# Designing a minibinder against a molybdopterin synthase sulfur carrier subunit

The target was the molybdopterin synthase sulfur carrier subunit from Chloroflexota.

Target sequence: MTNTNPKELVEITIELFGQAQLITNQKEIKLKIPRIANVNDIAKPLADTYSDLVGPVIKQSGAELQSSYIANLNGVSFLSENSFELQDGDHILIFSSQAGG

Starting binder sequence: NPSSSASGLKKLLFRRLLNRAFERAGVPESEQRAVRRDIEKIDERYGVKSFNEASPETAKKILQEIGEVFKARGHEAALRIFIRLLARA

Modelled complex:
């Protein structure tokens, strides 16, 4: 168990699928975000960098994923509105629960 | 009836991806049946034949519960494969 600073930044990989991948033309994006984070800490920098995600992937707030979009940690844990702890090298998968094919 | 056909196709795709994940992770047939039964119970509680039929908010809850079934039964490796197959679908 580490003695963590919740404001400490960690480097994670965002994996984009479906519309998010098409809009950004990126399969993976590296972000530095707080070790103790919530989904807004991921959505906001994505929206700031790729404004075309606002609407189809990110809500008009610029800080929330659309209700149909999922954030999943390391292919195992579905992330909720609550905060979660990250580590350097973690992967967060962003994909639609509603996308076919 | 495109809506009806699309729902059936999505259910078939879900089952295909689930079977592929079990196969790649080497999950024994008896354990595959157990996971499928638990998933069917989840779908029944939400009144759907698969999470694809639910509203976006409900679909996320169903997927979360499915993830917990895999983890509780010790099939996290299969879950990792399944999630990536879903994400690419």

All structures and mutational effects described here came from computational prediction rather than measurement.

## 1. Leu86 to Met

Leu86, on helix 4 of the binder, rested against Phe95 in a target strand. Replacing it with Met was predicted to leave binding essentially unchanged. Met86 touched the same ring, while binder Lys60 lost its packing against target Ser67. Exchanging one aliphatic side chain for another apparently added little, and the starting design remained the parent.

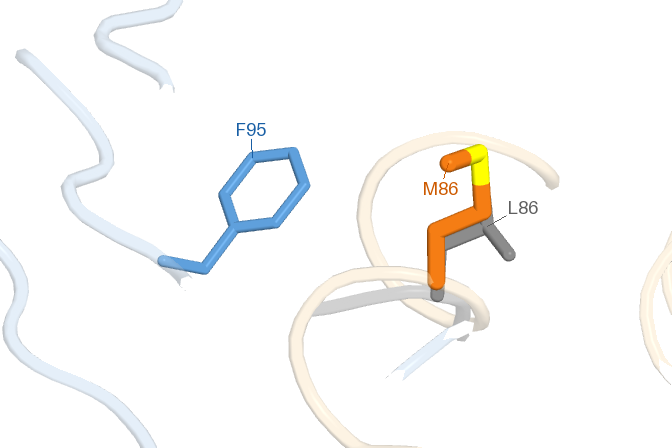
Leu86 to Met beside target Phe95, with the old side chain gray, the new one orange and the target blue. These views use one predicted model apiece and draw its polar contacts as dashes; only those that persist from model to model count as bonds in the text.

## 2. Leu86 to Phe

The same leucine, lying against target Phe95, was next changed to Phe. This mutant was predicted to improve binding and became the parent.

Phe86 kept the Phe95 contact, reached target loop residues Ser97, Ala99 and Gly100, and formed a backbone-to-backbone hydrogen bond with Gly100. Elsewhere, binder Leu17 met target Gly100, and the backbone of binder Pro56 hydrogen-bonded to target Ser97. Binder Lys60 left target Ser67 and touched Tyr69. The broad, rigid ring probably bridged the target's strand and C-terminal tail in a way that Leu and Met could not.

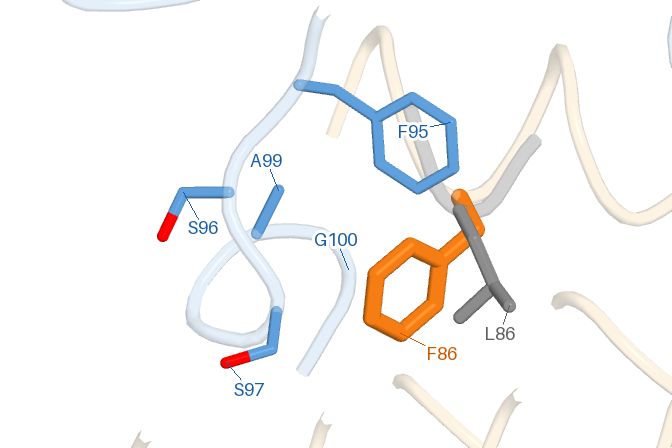
Leu86 to Phe, with target Phe95, Ser97, Ala99 and Gly100.

## 3. Ala87 to Glu

Binder Ala87, on helix 4, touched the rings of target Phe17 and Phe95. Glu here was predicted to impair binding severely and was discarded.

It kept both contacts and reached target Leu93, but its carboxylate lay near target Glu15. Binder Lys10 and Leu17 lost the target's tail, and the backbone hydrogen bond to target Gly100 passed from binder Phe86 to Ala89. Charge repulsion, together with extra bulk in a hydrophobic spot, was the likely cause.

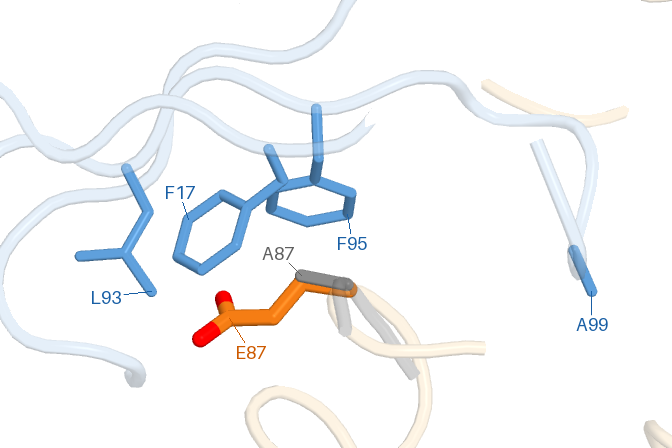
Ala87 to Glu, with target Phe17, Leu93 and Phe95.

## 4. Glu57 to Tyr

On binder helix 3, Glu57 touched and hydrogen-bonded to target Ser67. Mutation to Tyr made no appreciable difference to predicted binding, so the parent stood. The ring still lay against Ser67 but made no hydrogen bond, suggesting that this bond contributed little.

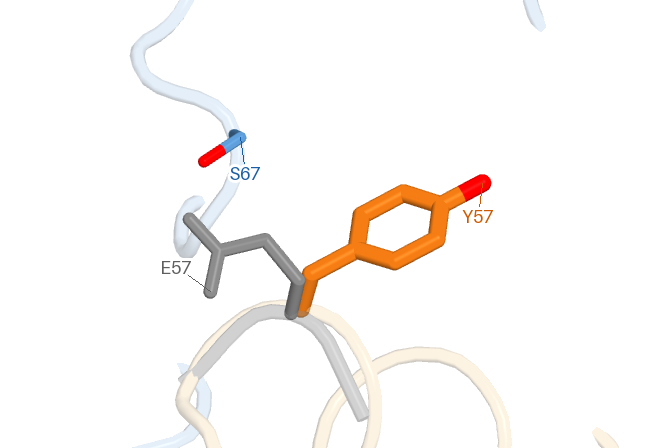
Glu57 to Tyr beside target Ser67.

## 5. Ala87 to Ile

This mutant put Ile in place of binder Ala87, whose methyl group met target Phe17 and Phe95. The change was predicted to impair binding and was dropped. Ile87 added target Leu93 to those contacts, but binder Lys10, Leu13 and Leu17 all lost the target's tail. Even a hydrophobic side chain may have been too bulky here, shifting the binder at the expense of contacts elsewhere.

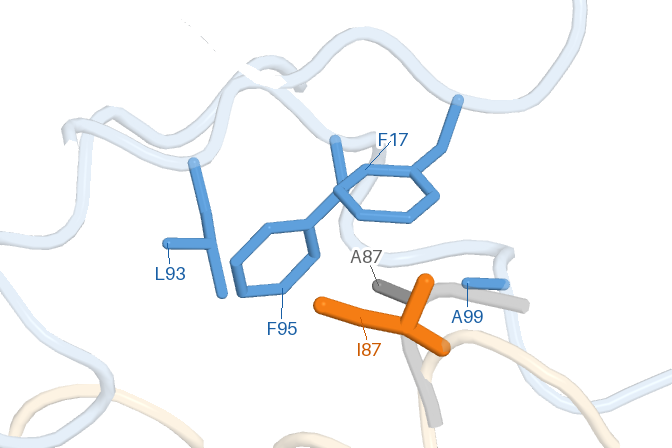
Ala87 to Ile among target Phe17, Leu93 and Phe95.

## 6. Arg84 to Leu

Arg84, on binder helix 4, formed a salt bridge with target Glu15 and leaned on Leu93. With Leu in its place, predicted binding stayed about level, and the parent was retained. Leu84 kept only the Leu93 contact, while binder Arg80 gained target Gly75. The salt bridge seemed dispensable, as often happens when water competes for the charges.

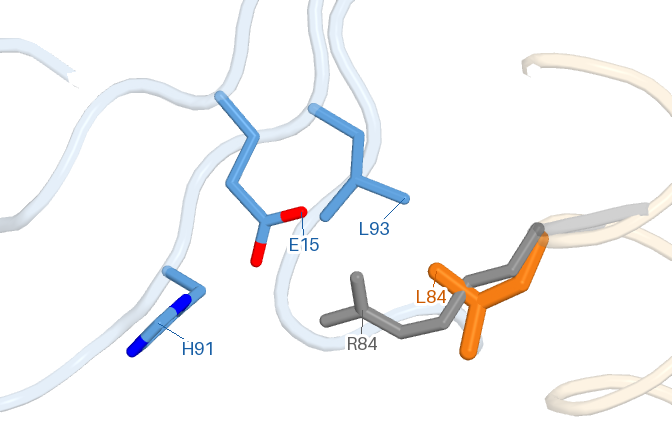
Arg84 to Leu, with target Glu15, His91 and Leu93.

## 7. Lys71 to Gln

Binder Lys71, which reached from helix 3 to target Val76, was changed to Gln. The mutation was predicted to be neutral and was not adopted. Gln71 still touched Val76, so that contact apparently needed no positive charge. Binder Lys10, Leu13 and Leu17 lost the target's tail without evident cost, so the same losses could not by themselves explain the Ile87 result.

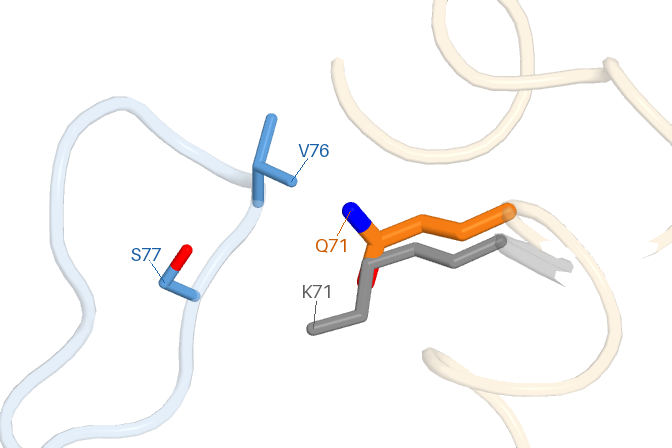
Lys71 to Gln near target Val76 and Ser77.

## 8. Leu17 to Met

Leu17, on binder helix 1, lay against target Gly100. Met was predicted neither to improve nor to impair binding, and Leu stayed. Met17 preserved the contact, although binder Leu13 lost its own with Gly100. Glycine has no side chain to fit around, which may explain why either residue served.

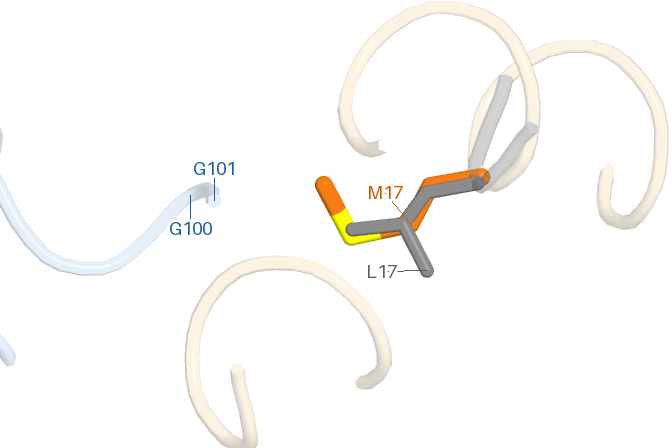
Leu17 to Met, with target Gly100 and Gly101.

## 9. Ala87 to Lys

Binder Ala87, against target Phe17 and Phe95, was now changed to Lys. This was predicted to impair binding, and the parent kept Ala.

Lys87 retained both rings, touched target Leu93 and formed a salt bridge with target Glu15, while binder Arg84 lost those last two partners. Binder Gln64 gained a hydrogen bond to the backbone of target Leu79, and binder Ile83 reached target Val76. The new salt bridge thus only replaced an old one. Since Glu, Ile and Lys all fared worse than Ala, size was the likely shared problem, with negative charge an added penalty.

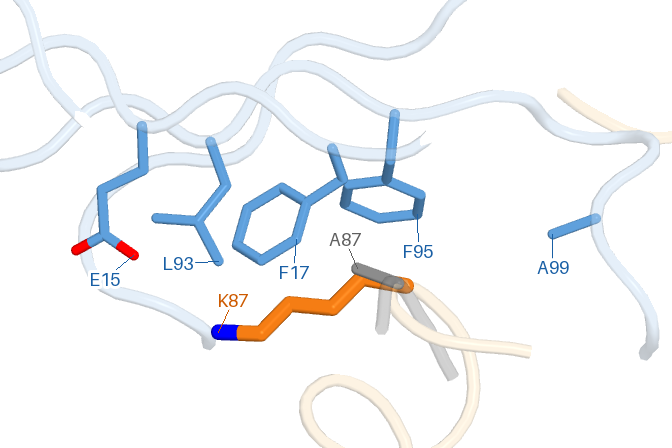
Ala87 to Lys, with target Glu15, Phe17, Leu93 and Phe95.

## 10. Glu76 to Asp

Glu76, on binder helix 4, contacted the target's Val76. Shortening it to Asp had little predicted effect on binding, and the parent was unchanged. Asp76 only grazed the valine, while binder Arg80 picked up target Gly75. The original contact was probably peripheral.

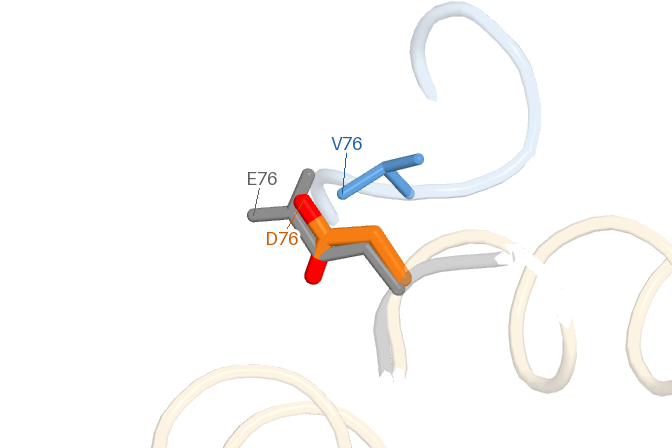
Binder Glu76 to Asp beside target Val76.

## 11. Leu63 to Arg

Binder Leu63, on helix 3, sat against target Phe78 and Ser97. Introducing Arg was predicted to impair binding, so the mutant was set aside.

Arg63 kept Phe78 but exchanged Ser97 for target Ile70. Binder Pro56 lost its hydrogen bond to Ser97 and its contact with target Gln98, and binder Leu17 left Gly100, although binder Lys71 gained a hydrogen bond to target Ser77. A long, charged side chain probably suited this hydrophobic patch less well than leucine did.

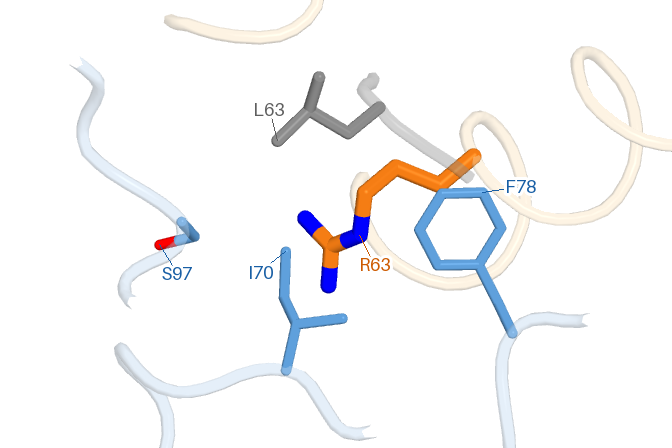
Leu63 to Arg, with target Ile70, Phe78 and Ser97.

## 12. Gln64 to Arg

The next residue on binder helix 3, Gln64, also touched target Phe78. Predicted binding was much the same with Arg, which was not carried forward. Arg64 still lay against the ring, plausibly because its methylene groups could stand in for those of Gln.

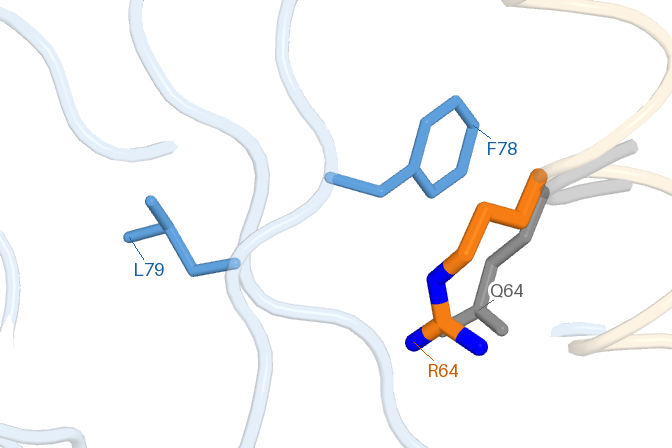
Gln64 to Arg near target Phe78 and Leu79.

## 13. Arg80 to Ala

Arg80, on binder helix 4, rested on target Val76. Trimming it to Ala left predicted binding about where it was, and the parent stood. Ala80 touched target Gly75 instead. Binder Lys60 regained its hydrogen bond to the target's Ser67 backbone but lost Tyr69, and binder Leu13 and Leu17 left target Gly100. The long arginine side chain appeared unnecessary.

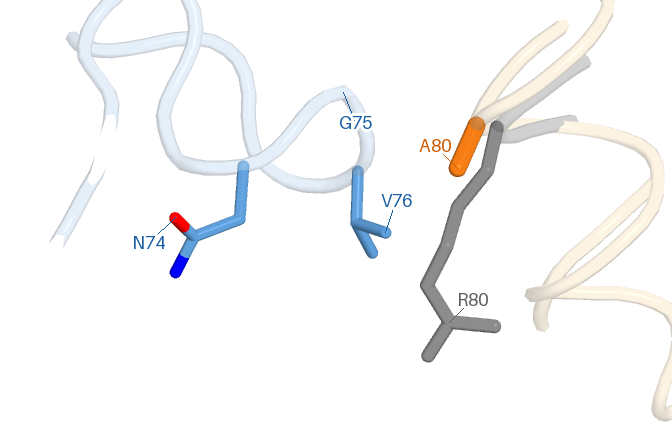
Arg80 to Ala, with target Asn74, Gly75 and Val76.

## 14. Ser55 to Gln

Ser55, in a binder loop, only brushed target Gln98. No real change in binding was predicted for Gln, so Ser remained. Gln55 found no lasting partner, suggesting a position at the rim of the interface. Binder Lys60 gained contacts with target Ser67 and Ser68, while binder Leu13, Leu17 and Pro56 lost packing against the tail.

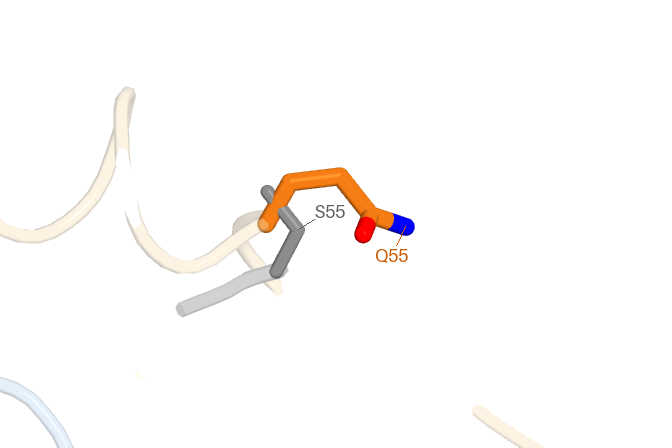
Ser55 to Gln, with no target residue close enough to be drawn.

## 15. Ala59 to Lys

Binder Ala59, on helix 3, made only glancing contact with target Ser97 and Gln98. Lengthening it to Lys was predicted to improve binding, and this mutant, which also carried Phe86, became the parent.

Lys59 lay along both residues and hydrogen-bonded to the backbone of Gly101, the target's last residue. Binder Phe86 lost its backbone hydrogen bond to target Gly100. The gain probably came from reach: lysine could lay its hydrocarbon stem along the tail and offer an amino group to the exposed backbone.

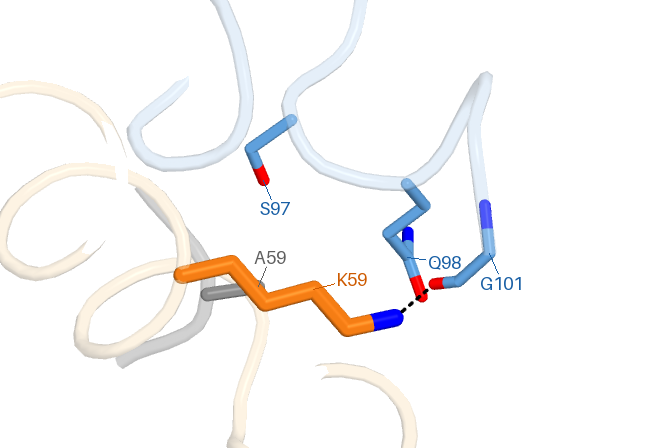
Ala59 to Lys, with target Ser97, Gln98 and Gly101.

## 16. Leu63 to Val

In the new parent, binder Leu63 touched target Phe78. Val in its place was predicted to impair binding and was not kept. Val63 still met the ring, but binder Leu17 lost target Gly100, and binder Phe51 and Lys59 lost their links to Gly101. Together with the Arg mutant, this suggested that leucine's length and shape mattered as well as its hydrophobicity.

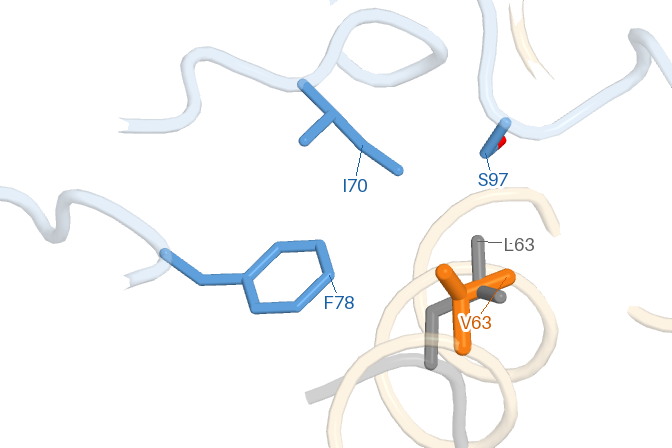
Leu63 to Val, with target Ile70, Phe78 and Ser97.

## 17. Ile83 to Gln

Ile83, on binder helix 4, nestled among target Gly75, Phe78 and Phe95. Mutation to Gln was predicted to impair binding greatly, and the parent was retained. Gln83 touched only Gly75, having lost both aromatic rings. A polar amide was probably a poor substitute for the hydrocarbon that had spanned them.

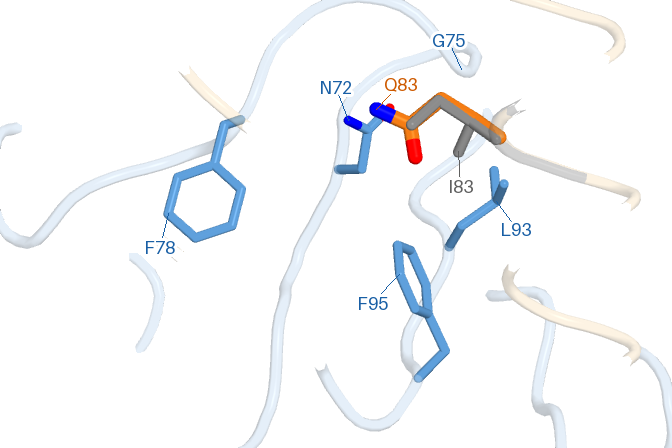
Ile83 to Gln, with target Gly75, Phe78 and Phe95.

## 18. Gln64 to Asp

Binder Gln64, beside target Phe78, was changed to Asp. Weaker binding was predicted, so Gln stayed. Asp64 still touched the ring, but binder Phe51 lost its contact with target Gly101 and Lys59 lost its hydrogen bond there. Unlike the longer Gln and Arg, Asp may have held a negative charge unfavorably close to the aromatic surface.

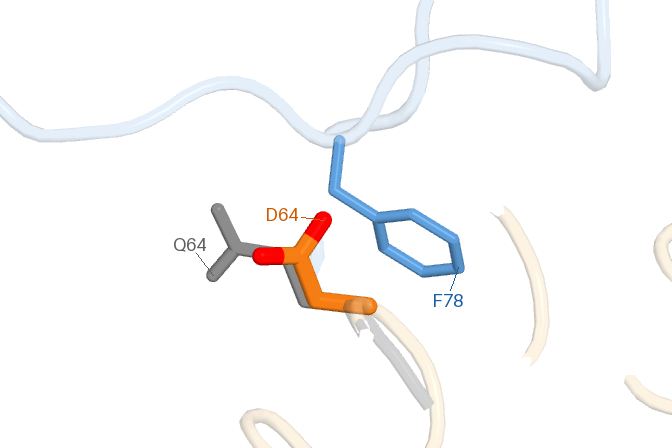
Gln64 to Asp beside target Phe78.

## 19. Ile83 to Val

Binder Ile83, in contact with target Gly75, Phe78 and Phe95, was shortened to Val. The mutant was predicted to bind about as well as the parent and did not replace it. Val83 preserved the same contacts. The contrast with Gln suggested that hydrophobic packing mattered more here than exact size.

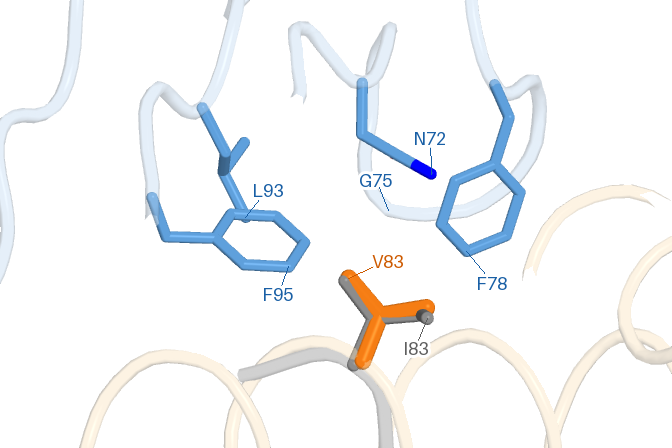
Ile83 to Val among target Gly75, Phe78 and Phe95.

## The final design

The best design carried Leu86 to Phe and Ala59 to Lys. It was predicted to bind far better than the starting design, and its interface was modelled with confidence.

Final binder sequence: NPSSSASGLKKLLFRRLLNRAFERAGVPESEQRAVRRDIEKIDERYGVKSFNEASPETKKKILQEIGEVFKARGHEAALRIFIRLFARA

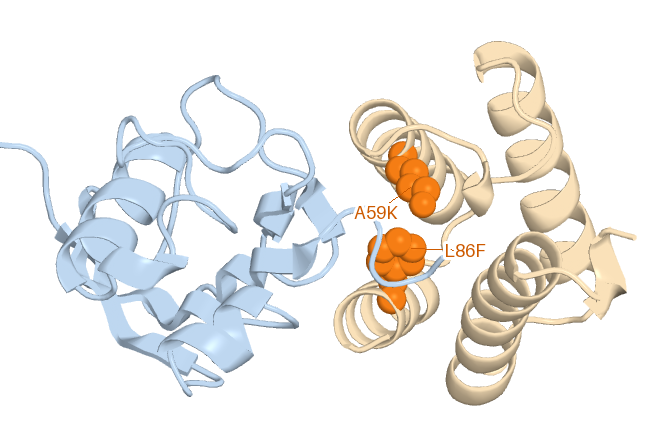
The final complex, with the target pale blue, the binder pale orange and the mutated side chains, Lys59 and Phe86, as orange spheres.

## What this target wants from a binder

The predictions favored a binder that covered the target's hydrophobic strand surface with helices 3 and 4 and also engaged its C-terminal tail. On the strands, they favored a branched hydrophobic residue, Ile or Val, at binder position 83 between target Phe78 and Phe95, and Leu at position 63 against Phe78. Small Ala suited position 87, against target Phe17 and Phe95. Both improvements added tail contacts, through an aromatic ring at binder position 86 and a long hydrogen-bond donor, Lys, at position 59.

The predictions disfavored larger residues at binder position 87, especially Glu near target Glu15, as well as polar Gln at 83, Arg or Val at 63, and Asp at 64. The substitutions tried at binder positions 17, 55, 57, 71, 76, 80 and 84 were tolerated without predicted gain, although only one was tested at each.